Engineer: The target is the bacterial quinol monooxygenase YgiN: MIKVIAKSFPKEGKVENILELSKELVKETLKENGCIKYEMYQDIKDPNVLIMIEEWETIEDLNSHMASEHFKRIVPKIGEYREKDSEISVCKKLI

The starting antibody Fv, numbered sequentially along each chain, is: VH: QVQLLQSGAELVRPGSSVKISCKASGYDFANNLMHWVKQRPGQGLEWIGQIFPVFDDTHYNGNFRDKATLTADKSSSTAYMHLSSLTSEDSAVYFCARNKPFRGPFDYWGQGTLVTVSA VL: DIQMTQSPASLSVSVGETVTITCRASENIYKYLIWYQQKQGKSPQLLVYAASKLADGVPSRFSGSGSGTQYSLKINSLQSEDFGSYYCQHKDPFGATFGAGTKLEIK

Backbone model:
């Protein structure tokens, strides 16, 4: 099981733009084999921090996700609304 | 202060094998991809393969699948490339390179290791 | 596998000129396009990623552009330290492909 925690930093006033694109990304991603969880959260203390929490059965399922048509098409568009590069942690479960 | 320090030059005979190393410092080695790249004299860059050390996950250029084997030692933060059945076509400089977060570019490169295959 | 066709293979140019190097992908790569510079005898260095984002410390005379299958690296007002080889690259989760390279030589 693979856990991914992806923190993104929208440009001022662009949270809604990212959310709209993310709805399609989430919808298509949840159809993928090996996708256990794919959910977007907003930091309670800082509304300009968005967090995608993902769970995948295998590393190959995560690799397939990042090579998917919906990922390749949508993620760069989301990137245009970010102030800086995302912070991504790819984790394995220890306990 | 990310640094990738490769092992020294190798002079080897045809048909033998060689193992070269890339010692990483200044970042979380286990959670970043490491790549290997070949460059023959006067020629361009050719991607060999990648390893994701935390999962021991590897992918290879098909031209190198029977030539190169990538491994990683997380405790020493060192990536290795084993080249087998060496011929003169394997004479090249070999680079290791780190992948900037997950899908990022190769933002840090080792200094290169010259391998010379000579009778 | 995605093929990367880089042109020209070489250029002879003078300091102060403007240079454009092109890279064509065999299919849409969605701006997942990277540029590297390699000076003779040295390791490659990152110049541009995500088609147009300059790496830290890269002079503003460098710019990347493009979308779909067509991408360019432009060097405005070329300096003596800019001579060397340039490579485009596409990368996905399963591997990477370099263009054949462009050697930029002083005229």
């Amino acid at each position: 099981m693979i856990k991914v925690i992806a923190k993104s930093f929208p440009k001022e006033g662009k949270v809604e733009n990212i959310l709209e694109l993310s709805k399609e990304l989430v919808k298509e991603t949840l159809k993928e084999n090996g996708c256990i969880k794919y959910e977007m959260y907003q930091d309670i203390k800082d509304p300009n921090v968005l967090i995608m929490i993902e769970e995948w059965e295998t590393i190959e399922d995560l690799n397939s996700h990042m090579a998917s048509e919906h990922f390749k098409r949508i993620v760069p568009k989301i990137g245009e609304y970010r102030e800086k590069d995302s912070e991504i942690s790819v984790c394995k479960k220890l306990i | 202060q990310v640094q990738l320090l490769q092992s020294g030059a190798e002079l080897v005979r045809p048909g033998s094998s060689v193992k070269i190393s890339c010692k990483a410092s200044g970042y979380d080695f286990a959670n970043n991809l490491m790549h290997w790249v070949k460059q023959r004299p006067g020629q361009g860059l050719e991607w060999i393969g990648q390893i994701f050390p935390v999962f021991d996950d590897t992918h290879y250029n098909g031209n190198f699948r029977d030539k190169a084997t990538l491994t990683a030692d997380k405790s020493s933060s060192t990536a290795y490339m084993h080249l087998s059945s060496l011929t003169s076509e394997d004479s090249a400089v070999y680079f290791c390179a780190r992948n900037k977060p997950f899908r990022g570019p190769f933002d840090y490169w080792g200094q290169g290791t010259l391998v010379t295959v000579s009778a | 596998d995605i093929q990367m066709t880089q042109s020209p293979a070489s250029l002879s140019v003078s300091v102060g000129e403007t240079v454009t190097i092109t890279c064509r992908a065999s299919e849409n790569i969605y701006k997942y396009l990277i540029w590297y510079q390699q000076k003779q005898g040295k390791s490659p260095q990152l110049l541009v990623y995500a088609a147009s984002k300059l790496a830290d410390g890269v002079p503003s005379r460098f710019s990347g552009s493009g979308s779909g299958t067509q991408y360019s690296l432009k060097i405005n007002s070329l300096q003596s330290e800019d001579f060397g080889s340039y490579y485009c690259q596409h990368k996905d989760p399963f591997g990477a492909t370099f263009g054949a390279g462009t050697k930029l030589e002083i005229k």

Analyst: Every structure and outcome here is a prediction, and none rests on a binding measurement.

Engineer: What happens when we pair VH K100S with VL P93Y?

Analyst: Predicted binding is greatly reduced, and the model cannot place the antibody reliably. VH K100 has no lasting contact, while VL P93, in CDR-L3, rests against the target's helical residues N63, M66 and A67. Tyrosine may be too bulky there, though the swaps cannot be judged separately.

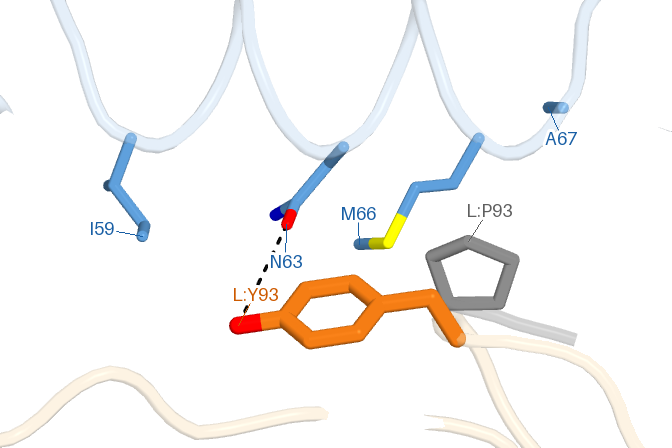
VL P93Y beside target I59, N63, M66 and A67, with the old side chain gray, the new one orange and the target's residues blue. Only one of the repeated predictions is pictured each time, with dashes for its possible hydrogen bonds; the discussion ignores those that don't recur across predictions.

Engineer: How about VH A30T with VH F102L?

Analyst: This design is more likely to bind, by the model, and becomes the parent. VH 30 stays off the target with either residue. In CDR-H3, leucine keeps the phenylalanine's contacts with target L62, M66 and V90 and adds I88, which VH P101 now meets too. A flexible aliphatic chain may fit this hydrophobic patch better, though neither swap is isolated. The gain comes despite losing VH R103's hydrogen bond to the target's M66 backbone and VL K53's salt bridge to target D85.

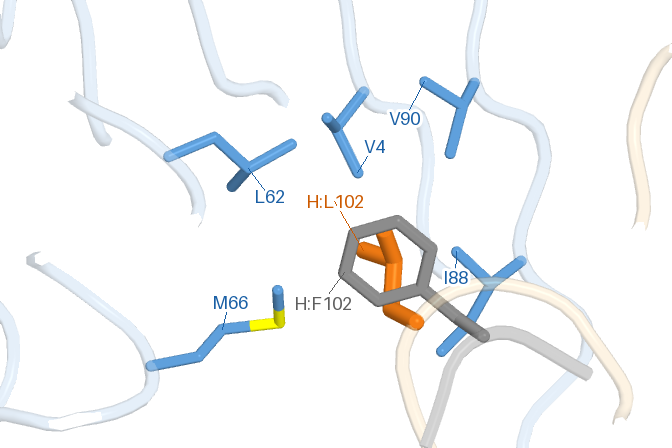
VH F102L among target V4, L62, M66, I88 and V90.

Engineer: And VH N31H with VH L102Y?

Analyst: Predicted binding falls sharply, with no dependable pose. In the parent, VH N31 touches target V90 and hydrogen-bonds to its backbone, while VH L102 occupies the hydrophobic patch. Histidine could break that bond, or tyrosine could force a hydroxyl into nonpolar surroundings.

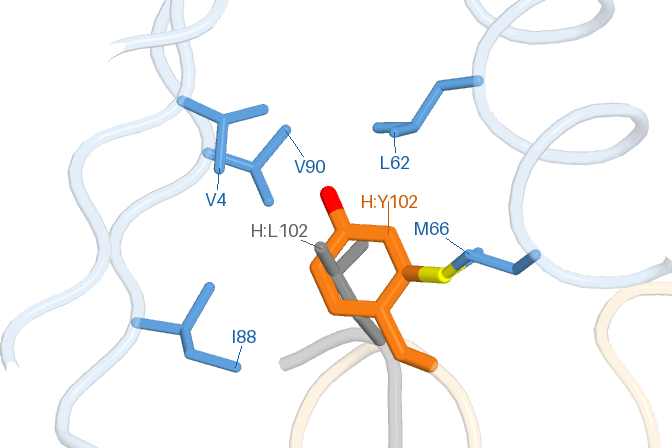
VH L102Y among target V4, L62, M66, I88 and V90.

Engineer: What do VH F52L and VL Y49N do?

Analyst: They make the antibody far less likely to bind, by the model. VH F52, in CDR-H2, spans target I59 and V90, whereas leucine reaches only I59. The framework residue VL Y49 leans on target D85 and hydrogen-bonds to it, and the shorter asparagine loses touch. A new salt bridge from VH K100 to that aspartate does not compensate.

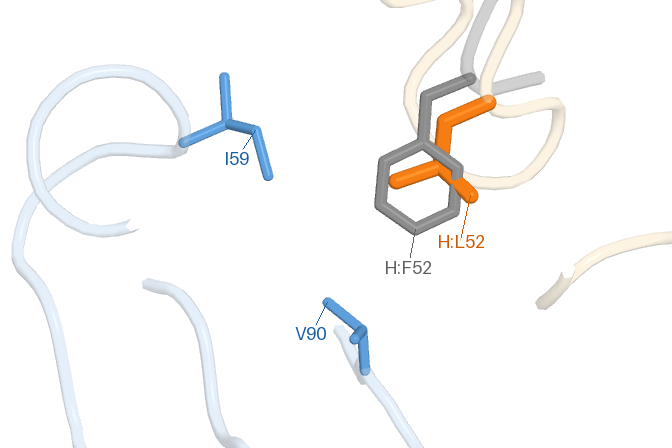
VH F52L beside target I59 and V90.

Engineer: Suppose we combine VL Y32E and VL P93A.

Analyst: Predicted binding is reduced. VL Y32, in CDR-L1, lies against target K72 and P76, and glutamate holds neither, despite the lysine's opposite charge. Alanine at VL 93 keeps target N63 and M66 but lets go of A67. Both swaps shrink the contact surface, which probably explains the decline.

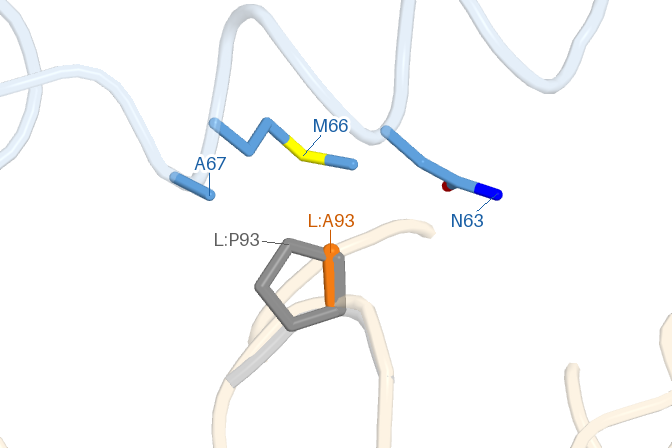
VL P93A beside target N63, M66 and A67.

Engineer: What about VH R103L alone?

Analyst: Predicted binding is improved, and we carry this swap forward. The arginine contacts target F71, while leucine contacts both F71 and M66. Those side chains are nonpolar, so a compact hydrophobic residue plausibly suits them better than a long charged one.

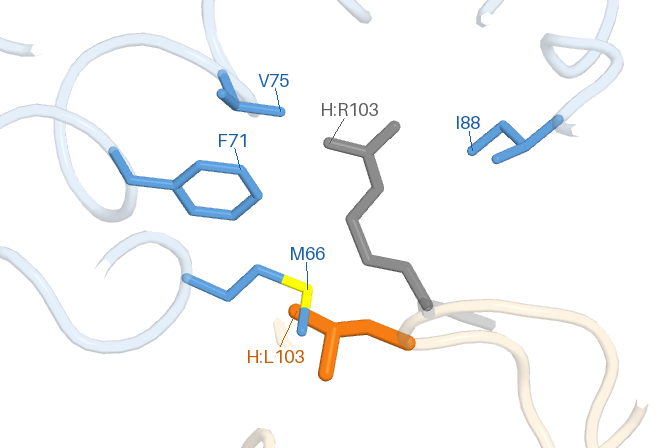
VH R103L among target M66, F71, V75 and I88.

Engineer: How does VH F52L fare with VH F55W?

Analyst: By the model, binding becomes much less likely. Leucine at VH 52 again loses target V90, while tryptophan keeps VH F55's contacts with target I2, I59 and V90. VH D57 loses its hydrogen bond to target N63, and VH L102 trades target L62 for I88. New links from VH V54 to target K92 and VH K100 to target D85 do not rescue it. The recurring VH F52L is suspect, but is never tested alone.

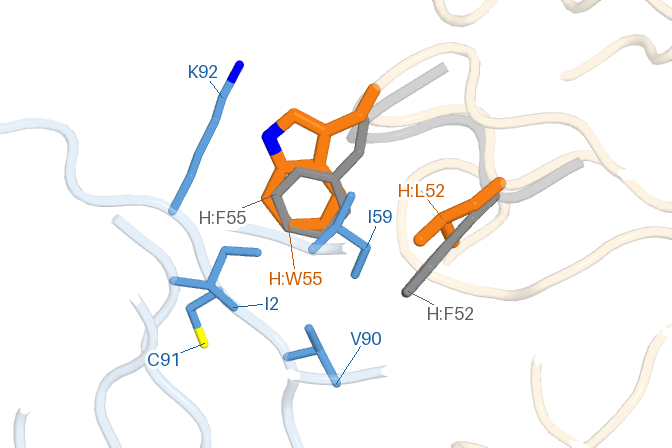
VH F55W and VH F52L beside target I2, I59, V90, C91 and K92.

Engineer: What comes of VL K53Y plus VL F94N?

Analyst: There is a large drop in predicted binding. In this parent, VL K53 in CDR-L2 again forms a salt bridge with target D85, whereas uncharged tyrosine only grazes target G79 and E80. Asparagine at VL 94 keeps little of the ring's contact with target N63. VH D57's hydrogen bond and VL P93's contact with target A67 also go, suggesting a loosened hold on that helix.

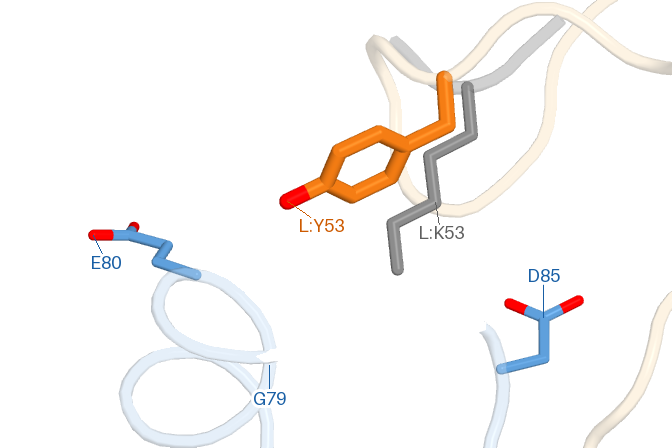
VL K53Y near target G79, E80 and D85.

Engineer: And VH F55L with VL Y30D?

Analyst: Predicted binding is heavily reduced, and no convincing complex emerges. In the parent, VH F55 covers target I2, I59 and V90, and VL Y30 lies along target K72 and R73. Aspartate matches their charge on paper, but cannot supply a ring's broad surface. Either swap could be responsible.

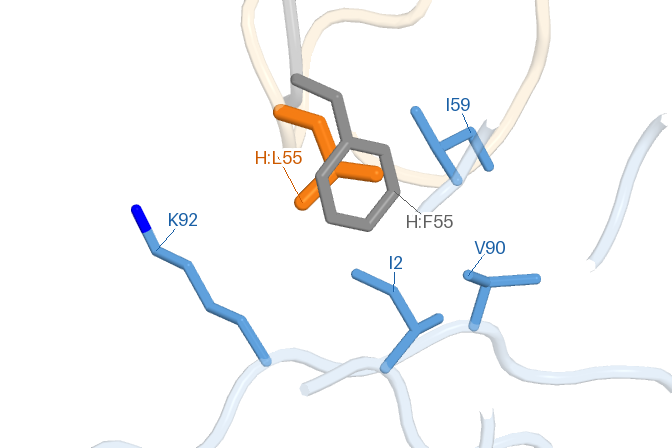
VH F55L beside target I2, I59, V90 and K92.

Engineer: Does VH L102I change anything?

Analyst: It leaves the design less likely to bind, by the model. Isoleucine retains target M66 and V90 but misses L62, and VH D57's hydrogen bond to target N63 disappears. The two residues are isomers, so shape seems to matter here: branching next to the backbone apparently fits less well.

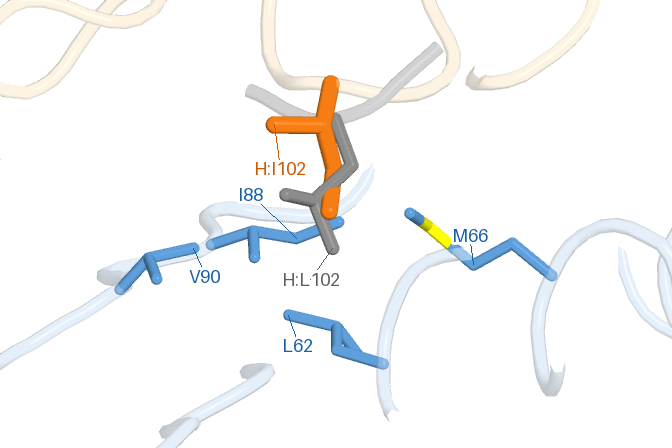
VH L102I among target L62, M66, I88 and V90.

Engineer: What about VH P101A together with VL Y49L?

Analyst: Predicted binding is much reduced. VH P101 only brushes target I88 and V90, and alanine loses even that. Leucine at VL 49 cannot hydrogen-bond and parts from target D85. VH L102 also leaves target L62, and VH D57's hydrogen bond breaks. Removing the proline may relax CDR-H3, though the missing tyrosine could matter as much.

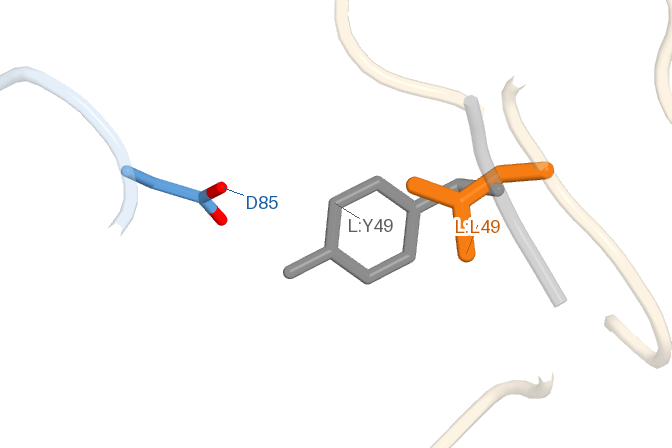
VL Y49L near target D85.

Engineer: And VL Y49H by itself?

Analyst: The model rates it less likely to bind. Histidine is aromatic and can donate a hydrogen bond, yet it hardly reaches target D85. Together with the asparagine and leucine variants, this suggests the position needs tyrosine's length as well as its hydroxyl.

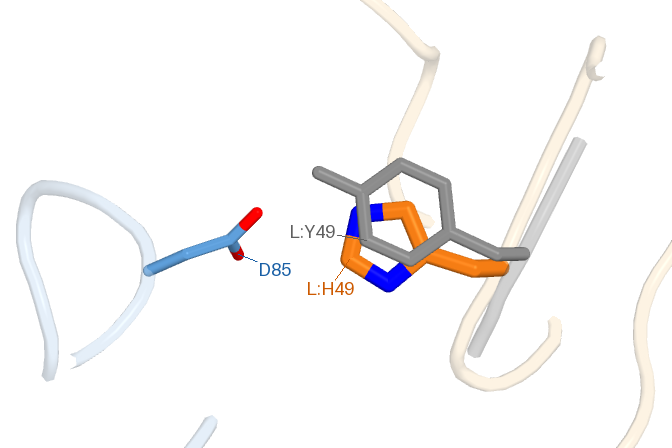
VL Y49H near target D85.

Engineer: How do VH T58I and VL Y32F turn out?

Analyst: Predicted binding improves, making this the new parent. Neither residue at VH 58 has a steady contact. Phenylalanine at VL 32 keeps target K72 and P76 and adds F71, while VL K53 gains a hydrogen bond to the target's G79 backbone. Shedding the hydroxyl may let the ring settle against nonpolar surface, but an indirect contribution from VH T58I remains possible.

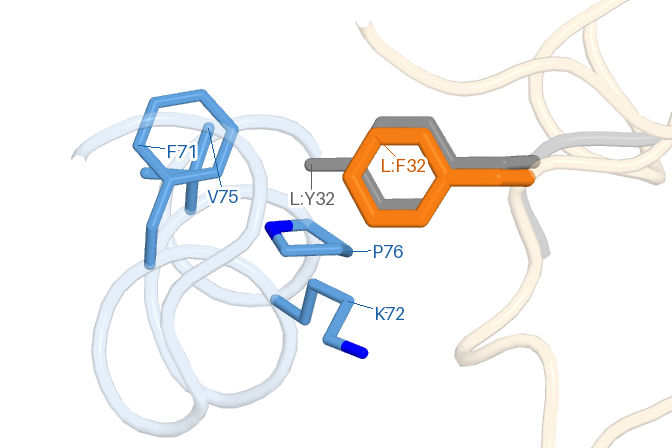
VL Y32F among target F71, K72, V75 and P76.

Engineer: What does VH P101W do?

Analyst: It reduces predicted binding. Proline touches target V90 in this parent, whereas tryptophan meets M66 and I88 instead. The contacts alone do not explain the loss. Proline may help shape CDR-H3, which would also fit the alanine result.

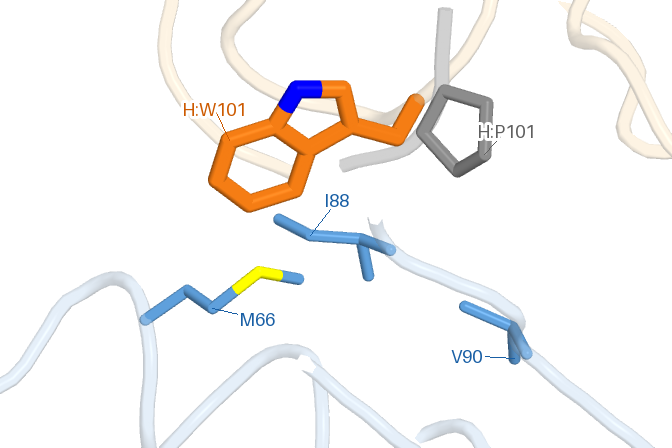
VH P101W beside target M66, I88 and V90.

Engineer: And VH V54T?

Analyst: Predicted binding is essentially unchanged, so the parent stays. Valine only skims target K92, and the similarly sized threonine makes no lasting contact. This edge position seems to contribute little.

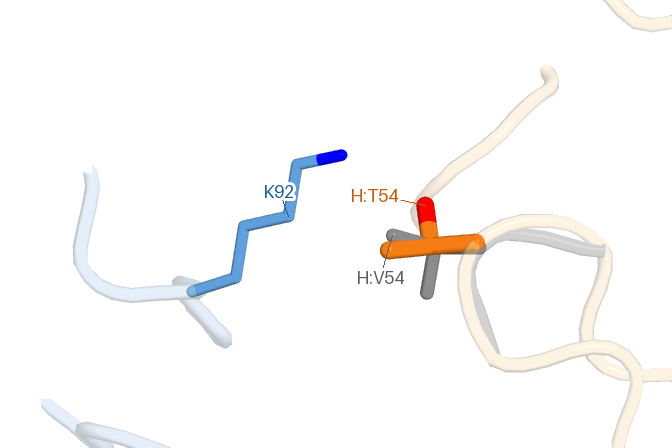
VH V54T near target K92.

Engineer: Suppose VL Y30E goes in with VL P93Y.

Analyst: Binding is far less likely, by the model, which finds no trustworthy arrangement. The swaps remove the ring beside target K72 and R73 and the proline against target N63, M66 and A67. Both echo earlier steep losses, one with an acid at VL 30 and one with tyrosine at VL 93, so the blame cannot be divided.

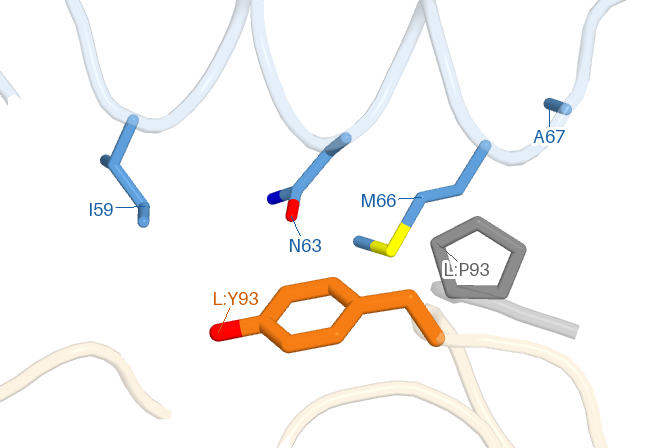
VL P93Y beside target I59, N63, M66 and A67.

Engineer: What happens with VH F52Q and VL P93H?

Analyst: Predicted binding is again greatly reduced, and the pose is uncertain. Polar glutamine replaces the ring against target I59, and histidine replaces the proline against the helix. Every design with a large aromatic side chain at VL 93 loses its pose, while alanine keeps one. That suggests limited room, although each carries another swap.

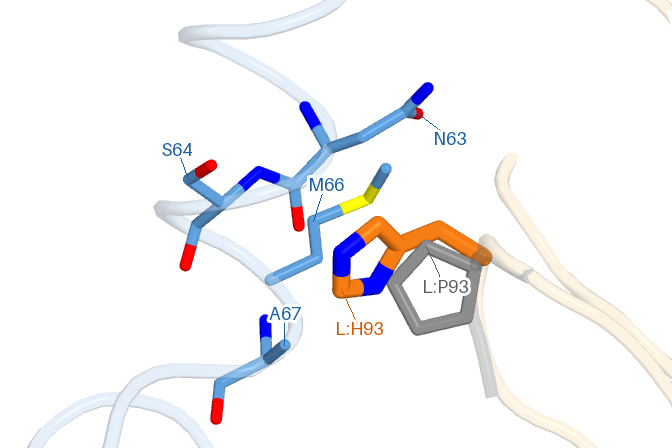
VL P93H, laid onto the parent's pose, beside target N63, S64, M66 and A67.

Engineer: How about VH F55L with VL Y30R?

Analyst: This pair is less likely to bind than the parent, by the model. Leucine keeps target I2, I59 and V90, and arginine keeps target K72 and R73 while adding a salt bridge to E69. VH N31 and VH P101 gain contacts with target S89 and I88, respectively. However, VH F52 loses target I59, and VH K74 comes near the like-charged target K92, which may offset those gains. Since VH F55L holds a pose here, the aspartate looks the likelier problem in its earlier pairing, though the parents differ.

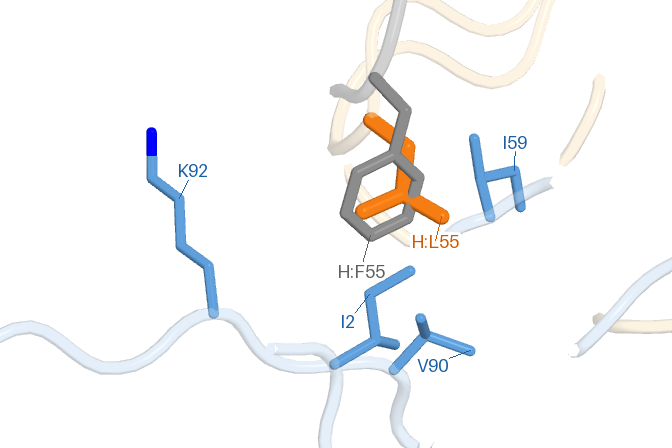
VH F55L beside target I2, I59, V90 and K92.

Engineer: Which design comes out best overall?

Analyst: The parent carrying VH A30T, T58I, F102L and R103L with VL Y32F. It has a confidently modelled interface and is far more likely to bind than the start, by the model. Its sequence is: VH: QVQLLQSGAELVRPGSSVKISCKASGYDFTNNLMHWVKQRPGQGLEWIGQIFPVFDDIHYNGNFRDKATLTADKSSSTAYMHLSSLTSEDSAVYFCARNKPLLGPFDYWGQGTLVTVSA VL: DIQMTQSPASLSVSVGETVTITCRASENIYKFLIWYQQKQGKSPQLLVYAASKLADGVPSRFSGSGSGTQYSLKINSLQSEDFGSYYCQHKDPFGATFGAGTKLEIK

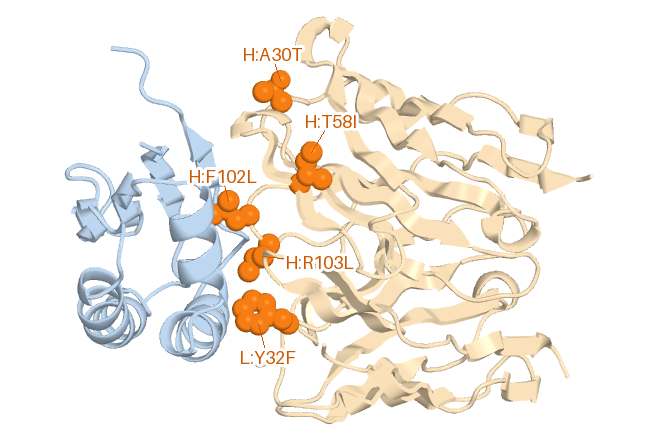
The final complex, with the target pale blue, the binder pale orange and side chains that differ from the start as orange spheres.

Engineer: So what does this target want from a binder?

Analyst: The predictions favor well-fitted hydrophobic side chains at the center. That means leucines at VH 102 and 103 against target L62, M66, F71 and V90, with proline at VH 101. They also favor phenylalanines at VH 52 and 55 over the target's I2, I59 and V90 patch. Along the target's helices, they prefer compact VL P93 and rings at VL 30, 32 and 94.

The favored polar contacts are VL Y49 with target D85, VH D57 with target N63, VL K31 with target E80, and VL K53 with the target's G79 backbone or D85.

Single swaps argue against isoleucine at VH 102, tryptophan at VH 101 and histidine at VL 49. Paired swaps, with less certainty, warn against bulk at VL 93, tyrosine at VH 102, losing the ring at VH 52, and acids at VL 30 or 32, however inviting the target's K72 and R73 look.